Side-chain swaps in a minibinder against an SRPBCC domain-containing protein

The target is an SRPBCC domain-containing protein, or possibly one domain of it: MTANATKRITFERTYTAPLEDVWELWTTKDGIESWWGPEGFSVTVHELDLRAGGLMRYAMTATAPDQVAGMKQAGLPLTSEARLTYSEVTPQRRLGYTTVVDFIQGVAPYDVSTLVELHPNGQAVRMVVTSDAMHSEEWTKRASQGLESQLGKLSKRFQR

The starting minibinder is: SFILTALKLIKFFYKGTGDKELYDDLYKELDKEFSKAKNEKEARKALLKFIKYMKKKVEERKAQ

Folding the sequences together gives this model.
Amino acid sequence: MTANATKRITFERTYTAPLEDVWELWTTKDGIESWWGPEGFSVTVHELDLRAGGLMRYAMTATAPDQVAGMKQAGLPLTSEARLTYSEVTPQRRLGYTTVVDFIQGVAPYDVSTLVELHPNGQAVRMVVTSDAMHSEEWTKRASQGLESQLGKLSKRFQR
Amino acid sequence: SFILTALKLIKFFYKGTGDKELYDDLYKELDKEFSKAKNEKEARKALLKFIKYMKKKVEERKAQ
């Protein structure tokens, strides 16, 4: 258990959209690639084993010109790989996954789990995303900001 | 997130060079810059500033 496991990050969004459309954004190659990752990067899904214990392996490639120029000048790769492991797949209702945090200086590697719940109600879908806190309040705040921004990209798919 | 991207970048560079002093310097500066960011717009700016800092420090190391 992490030091702050009892303080979880939770976001809730409601969309006037078909349930299957929201589910597909989380669970298909094209869906994930359309919103996953931070601004200025594109995502390519290389492996998508949608089942408990299955692996999602993907790459993030810098595409924003200022980020690309800076990274090239610093001698850094434009593309990096990442992965997550699914913990729960209940079609059109629940998607759980775990990532490993192994990049914090002075902190032993640990898991962060995320659960996506979809609650249909008429023509709307209420999406609840809950994620573990990280090892400190500062890092949890950073993660919360990132997740909120990422979900904002997903939400834009339904703005019209 | 942008800070996670920056962390992966300095880890990649460290694995390639073995320069722990540079890695520690970059990690400290990265943490400092991202501590100032209150939202994702500021976090993106922090990433861009950090990349410029990293370029400068890498060039200084090579000039030695």

All structures and binding outcomes here are computed predictions, not measurements.

Problem: What happens when the starting binder takes two swaps, Leu9 to Met in helix 1 and Asp31 to Glu in helix 2?

Solution: Predicted affinity is about the same, so the start remains the current lead. Met9 keeps leucine's contact with target Leu76 and adds Met71, while binder Met54 picks up target Ala74. Glu31 only grazes target Trp139 and Arg142, losing aspartate's salt bridge and backbone hydrogen bond to that arginine. Gains and losses may cancel.

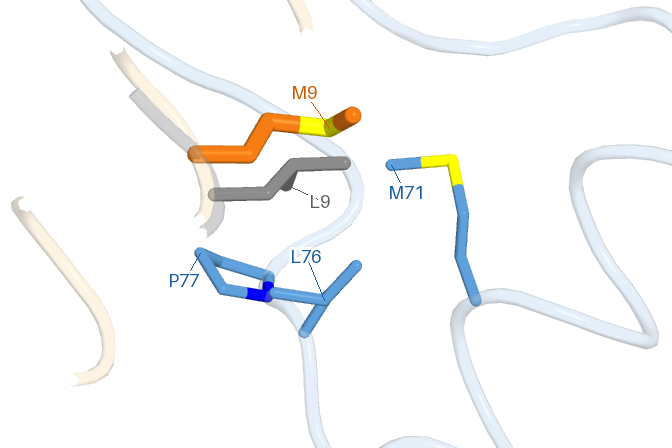
Leu9 to Met, with the old side chain in gray, the new one in orange and target Met71, Leu76 and Pro77 in blue. Here and below, any dashes link polar atoms that lie close in one sampled model; a bond that most other predictions lack is treated as absent in the text.

Problem: How does the binder fare with Phe13 to Met in helix 1 and Tyr27 to Arg in helix 2?

Solution: It underperforms in silico. In the current lead, Phe13 rests on target Leu76, while Tyr27 lies against target Gln105 and hydrogen bonds to its backbone. The variant cannot be placed reliably on the target, so its contacts are unknown, and either swap could be responsible.

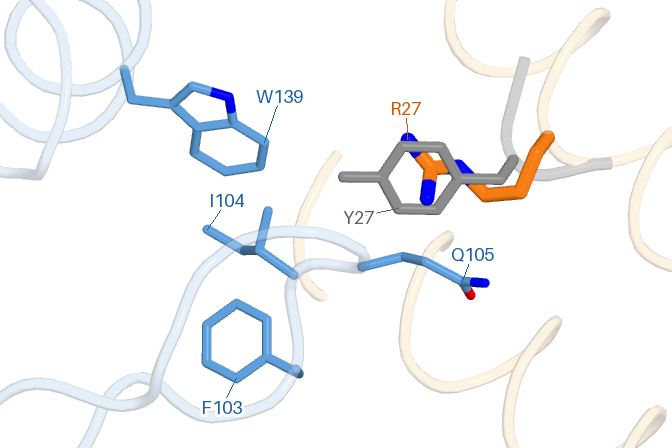
Tyr27 to Arg, shown with target Phe103, Ile104, Gln105 and Trp139.

Problem: What does Lys20 to Asn do in the binder's second helix?

Solution: Predicted affinity decreases. Lys20 only brushes target Gln105, and the shorter, uncharged asparagine makes no lasting contact. So small a change at the interface does not readily explain the result.

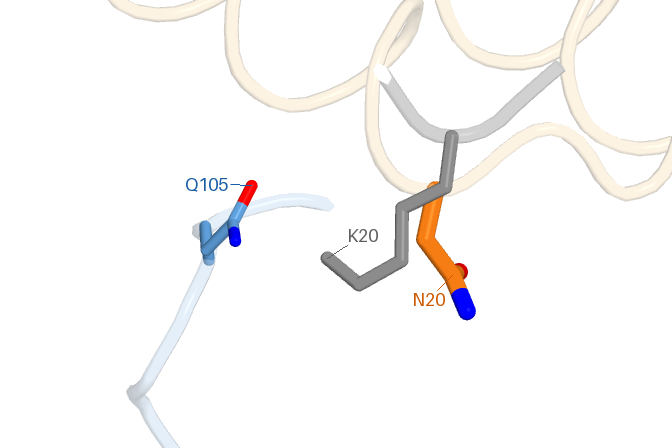
Lys20 to Asn, shown with target Gln105.

Problem: One turn along that helix, what is the effect of Tyr23 to Leu?

Solution: The variant is a poorer predicted binder. Tyr23 leans on target Gln105, whereas leucine finds no steady partner, and binder Asp31 loses its backbone hydrogen bond to target Arg142. The aromatic ring probably supplies reach that leucine lacks.

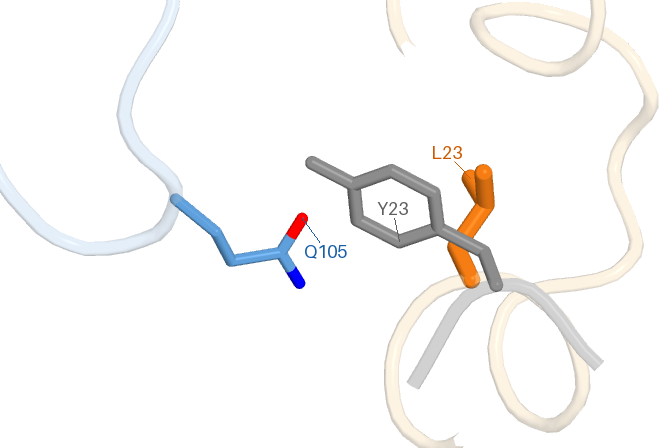
Tyr23 to Leu, shown with target Gln105.

Problem: How does Leu4 to Phe, in the binder's first helix, compare with the start?

Solution: It outperforms the start in silico by a wide margin and becomes the current lead. Leu4 touches target Phe103; Phe4 keeps that contact and extends to Met134, Trp139 and Ala143. The larger ring likely fills a hydrophobic, partly aromatic pocket that leucine leaves underfilled.

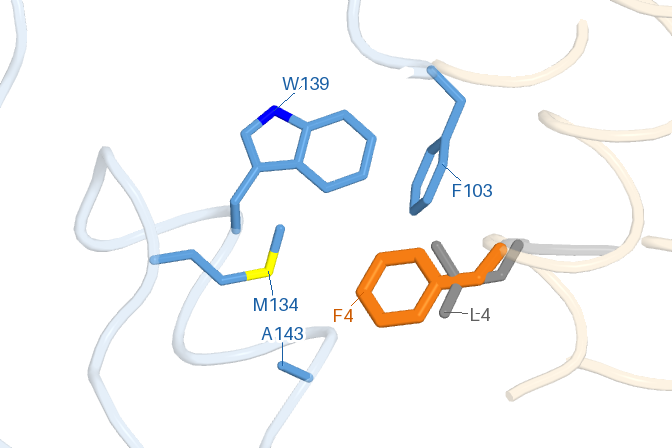
Leu4 to Phe, shown with target Phe103, Met134, Trp139 and Ala143.

Problem: What comes of reversing a charge in a binder loop, with Lys38 to Glu?

Solution: Predicted binding hardly moves, and Lys38 stays. Both residues hydrogen bond to target Gln145 through the backbone, which may be why the side chain matters little. Binder Tyr27 gains contact with target Ile104, without evident benefit.

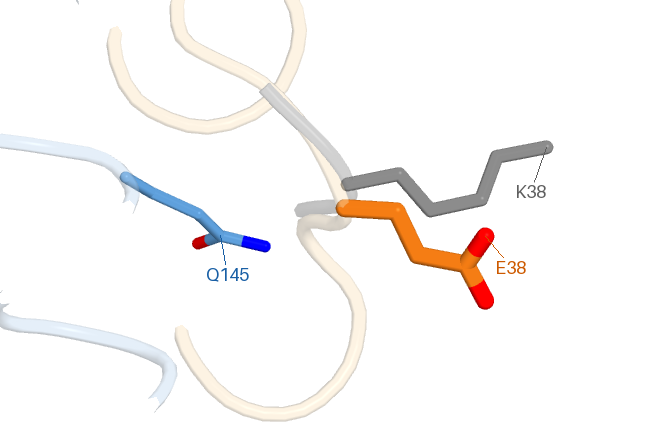
Lys38 to Glu, shown with target Gln145.

Problem: What does Ile51 to Leu do in the binder's third helix?

Solution: Predicted affinity increases greatly, and Leu51 joins Phe4 in the current lead. Both isomers sit against target Gly70 and Met71. Elsewhere, binder Tyr27 gains target Ile104 and binder Lys55 loses target Ala74. These contacts do not explain so large a gain. Leucine branches farther from the backbone and generally favors helices, so it may fit here with less strain.

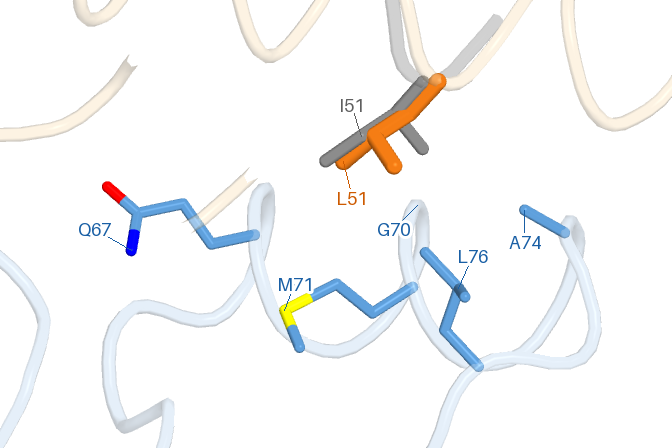
Ile51 to Leu, shown with target Gln67, Gly70, Met71, Ala74 and Leu76.

Problem: What if the binder takes Phe4 to Val in helix 1 together with Arg44 to Leu in helix 3?

Solution: This version is expected to be a weaker binder. Val4 retains only Phe103 from the target pocket. Leu44 still touches target Gln67, but gives up arginine's hydrogen bond to it and the salt bridge with Asp66. Binder Thr5, Lys11 and Glu40 also lose their packing against target Met60, Phe103 and Gly146, respectively. Both swaps plausibly contribute.

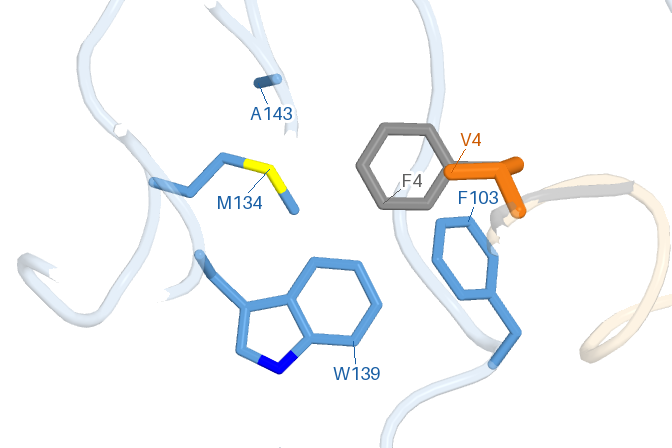
Phe4 to Val, shown with target Phe103, Met134, Trp139 and Ala143.

Problem: How does the binder respond to Met54 to Ala in helix 3?

Solution: It underperforms the current lead in silico. Met54 spans target Ala74 and Leu76, while alanine scarcely reaches Ala74. Binder Leu9 trades target Leu76 for Ser80, and binder Lys55 regains target Ala74. Poorer coverage of the target's nonpolar Leu76 is a likely cost.

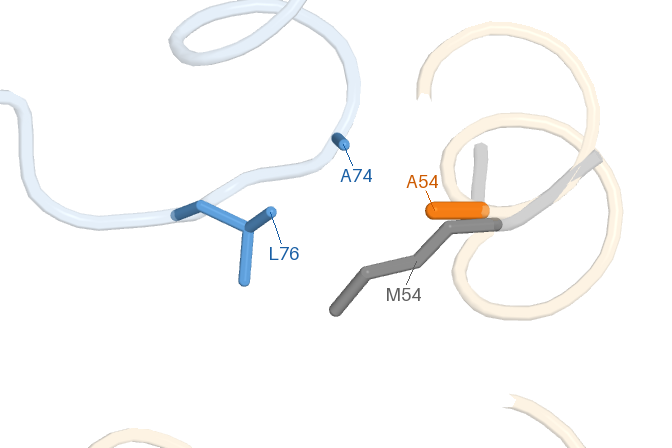
Met54 to Ala, shown with target Ala74 and Leu76.

Problem: What follows from Phe12 to Leu in the binder's first helix?

Solution: The two are comparable predicted binders, so Phe12 stays. Its ring lies on target Pro77, which leucine only skims. Close packing at this spot seems to contribute little.

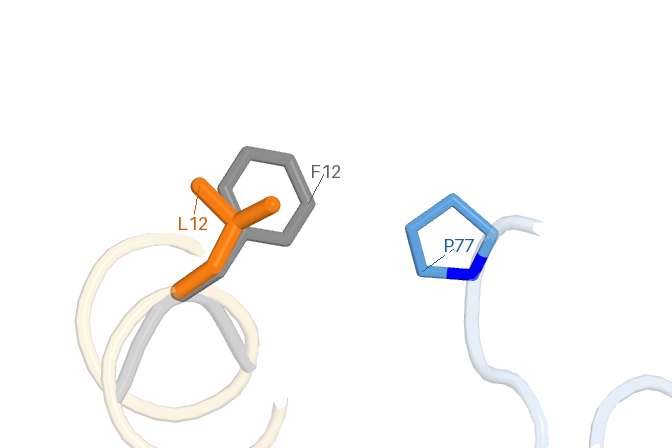
Phe12 to Leu, shown with target Pro77.

Problem: In the same helix, what do Leu7 to Trp and Lys11 to Asn do together?

Solution: Predicted affinity decreases sharply. Trp7 meets target Phe103 and Trp139 as leucine does. Asn11 still touches Phe103 but lacks lysine's hydrogen bond to the backbone of target Asp102. Binder Tyr27 loses its hydrogen bond to the target's Gln105 backbone, and binder Thr5 and Phe13 part from target Met60 and Leu76, although binder Ser35 gains a hydrogen bond to target Arg142. The bulky tryptophan may shift the binder, or asparagine may be too short; the trial cannot separate them.

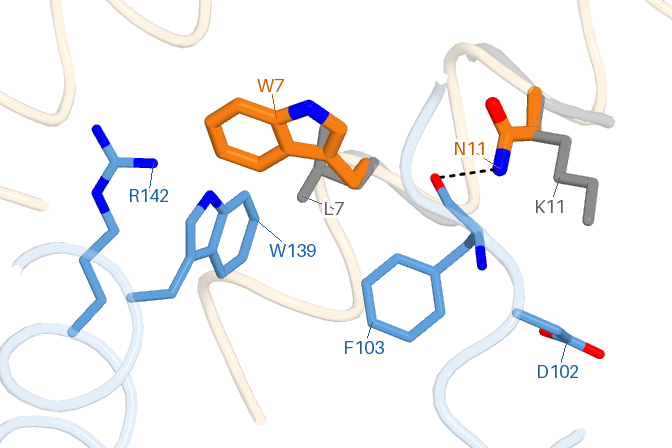
Leu7 to Trp and Lys11 to Asn, shown with target Asp102, Phe103, Trp139 and Arg142.

Problem: Where does Leu9 to Ile, also in helix 1, leave the binder?

Solution: It is a poorer predicted binder. In the current lead, Leu9 contacts target Met71 and Leu76, while Ile9 keeps only Leu76. Methionine is tolerated here in a paired swap, so isoleucine's branching next to the backbone may be the difficulty.

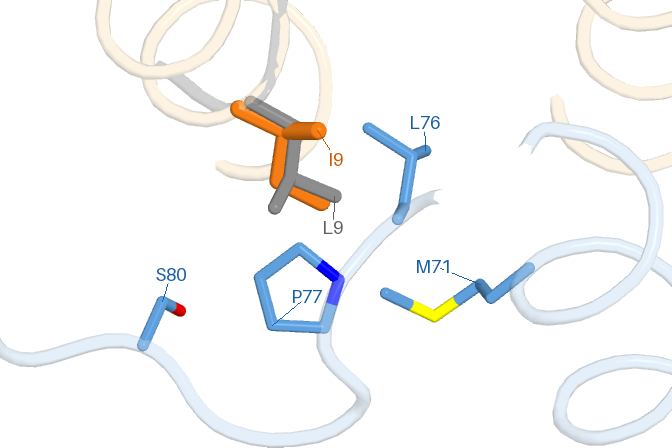
Leu9 to Ile, shown with target Met71, Leu76, Pro77 and Ser80.

Problem: What about Leu9 to Lys, paired with Glu40 to Gln in the binder's third helix?

Solution: The pair performs about as well as the current lead in silico and is not kept. Lys9 preserves the contacts with target Met71 and Leu76, presumably through its unbranched carbon chain, and hydrogen bonds to Ser80 and the Pro77 backbone. Gln40 keeps target Ser149 but loses Gly146, and binder Thr5 loses target Met60. Extra hydrogen bonds need not bring a net gain.

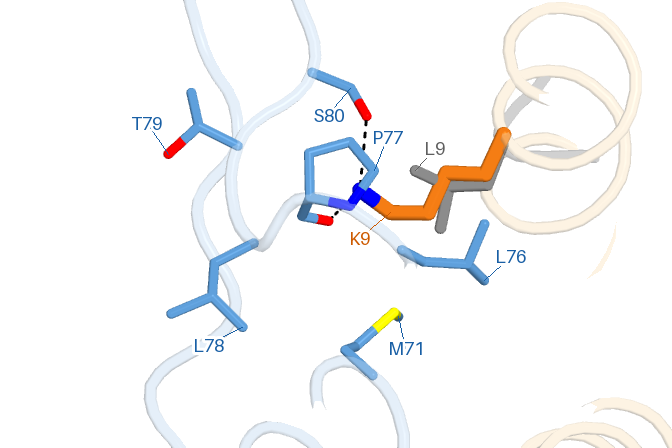
Leu9 to Lys, shown with target Met71, Leu76, Pro77, Leu78, Thr79 and Ser80.

Problem: What is the effect of Lys8 to Phe in the binder's first helix?

Solution: The variant is expected to be a weaker binder. Lys8 lies against target Phe103, but Phe8 meets Ser80 instead, and binder Thr5 loses target Met60. Exchanging an aromatic partner for a small polar one probably gives the new ring little to bury itself against.

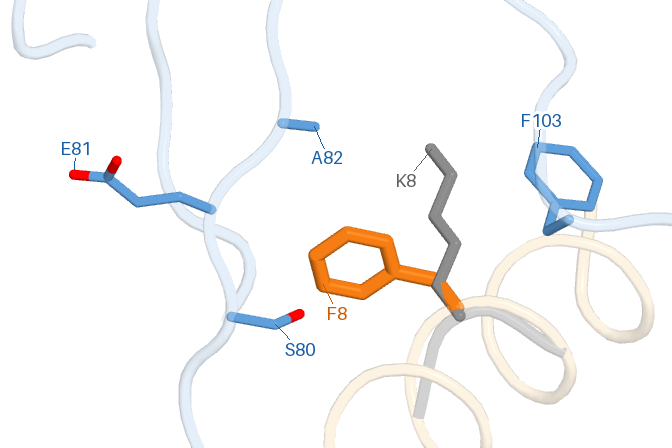
Lys8 to Phe, shown with target Ser80, Glu81, Ala82 and Phe103.

Problem: How does the binder do with Phe2 to Leu in helix 1 and Leu47 to Phe in helix 3?

Solution: It is a better predicted binder, and both swaps enter the current lead. Leu2 holds on to target Pro38 and Phe41 but drops Glu39. Leu47 has no lasting contact in the previous lead, whereas Phe47 reaches target Gln67 and Met71. Binder Thr5 loses target Met60. The new ring may fill a gap against the target helix, though neither swap is tested alone.

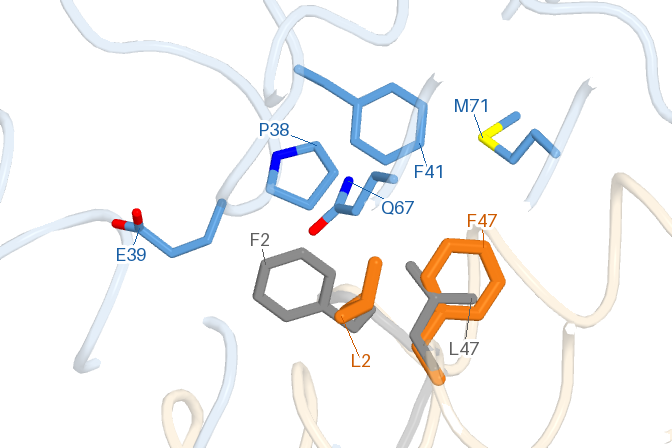
Phe2 to Leu and Leu47 to Phe, shown with target Pro38, Glu39, Phe41, Gln67 and Met71.

Problem: What does Phe34 to Glu do in the binder's second helix?

Solution: Predicted affinity is essentially unchanged, and Phe34 stays. Either residue makes only glancing contact with target Arg142. Glutamate offers a complementary charge, but no salt bridge appears, which may be why it adds nothing.

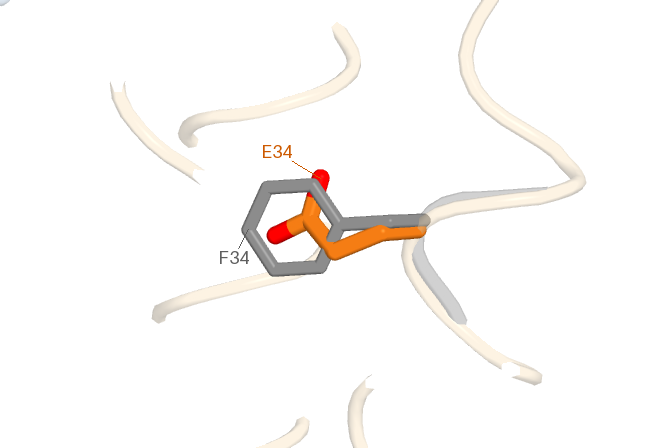
Phe34 to Glu, with no target residue near enough to be drawn.

Problem: How does Lys55 to Phe, in helix 3, affect the binder?

Solution: The variant is on a par with the current lead in silico, so Lys55 remains. Both side chains rest against target Gln73. The ring finds no additional partner, suggesting that extra hydrophobic bulk has little to offer here.

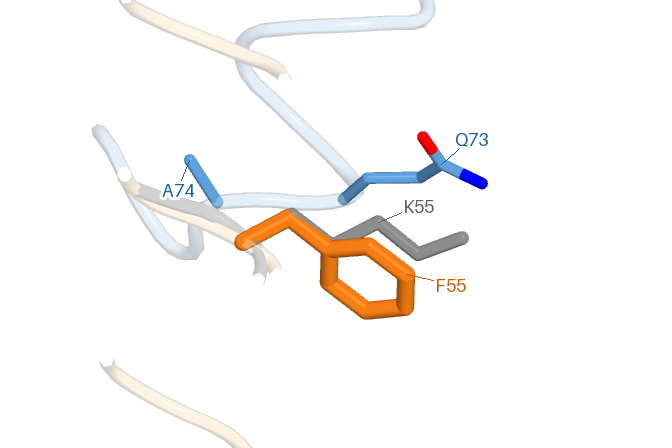
Lys55 to Phe, shown with target Gln73 and Ala74.

Problem: What if the binder combines Leu7 to Phe in helix 1 with Glu40 to Asn in helix 3?

Solution: It is expected to bind about equally well, and neither swap is kept. Phe7 contacts target Phe103 and Trp139 just as leucine does, while Asn40 keeps the contact with target Ser149 and adds a hydrogen bond to it. However, binder Leu2 leaves target Pro38 and Phe41, and binder Lys38 loses its backbone hydrogen bond to target Gln145. These changes may offset each other.

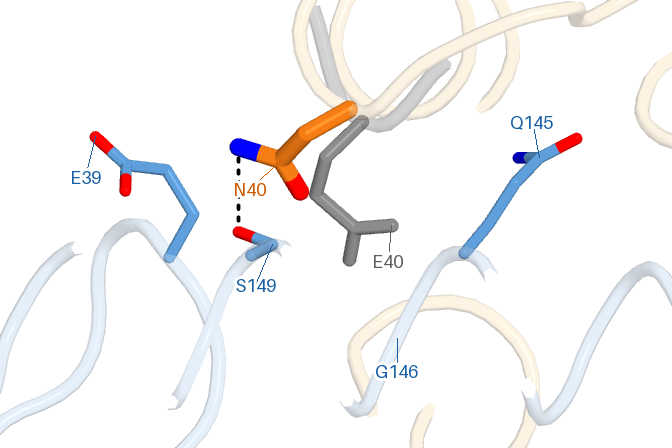
Glu40 to Asn, shown with target Glu39, Gln145, Gly146 and Ser149.

The best design of the series carries Phe2 to Leu, Leu4 to Phe, Leu47 to Phe and Ile51 to Leu. It is a far better predicted binder than the start, and its interface is modelled with confidence. Its sequence is: SLIFTALKLIKFFYKGTGDKELYDDLYKELDKEFSKAKNEKEARKAFLKFLKYMKKKVEERKAQ

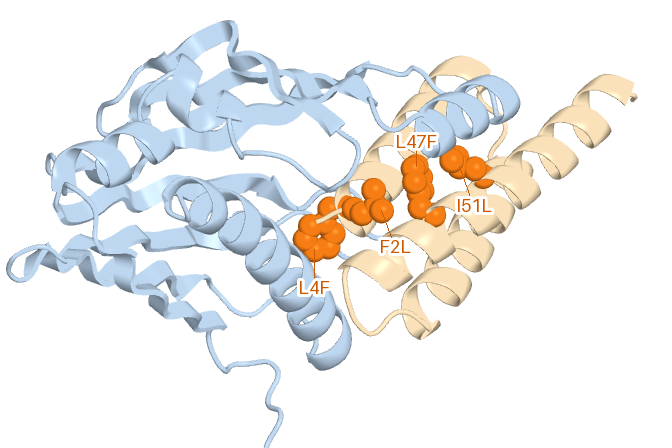
The whole final complex, with the target in pale blue, the binder in pale orange and the side chains that differ from the start as orange spheres.

Against this target, the predictions most clearly favor phenylalanine at binder position 4, reaching target Phe103, Met134, Trp139 and Ala143, and leucine over isoleucine at position 51, against target Gly70 and Met71. Binder Leu2 and Phe47 are favored as a pair. Around target Leu76, the predictions prefer a long nonpolar side chain such as methionine at binder position 54, and leucine at position 9, where unbranched methionine and lysine also hold up in paired swaps.

The favored design keeps binder Lys8 and Lys11 along target Phe103, and binder Lys20, Tyr23 and Tyr27 around target Gln105. It also retains salt bridges from binder Asp31 to target Arg142 and from binder Arg44 to target Asp66, although neither is tested alone. Binder positions 12, 34, 38 and 55 accept the swaps tried with little predicted change, as does position 40 within pairs.

The predictions argue against alanine at binder position 54, isoleucine at 9, phenylalanine at 8, asparagine at 20 and leucine at 23. They also disfavor the binder pairs Val4 with Leu44, Met13 with Arg27 and, most strongly, Trp7 with Asn11. Added bulk seems to be favored only where it reaches new nonpolar surface on the target.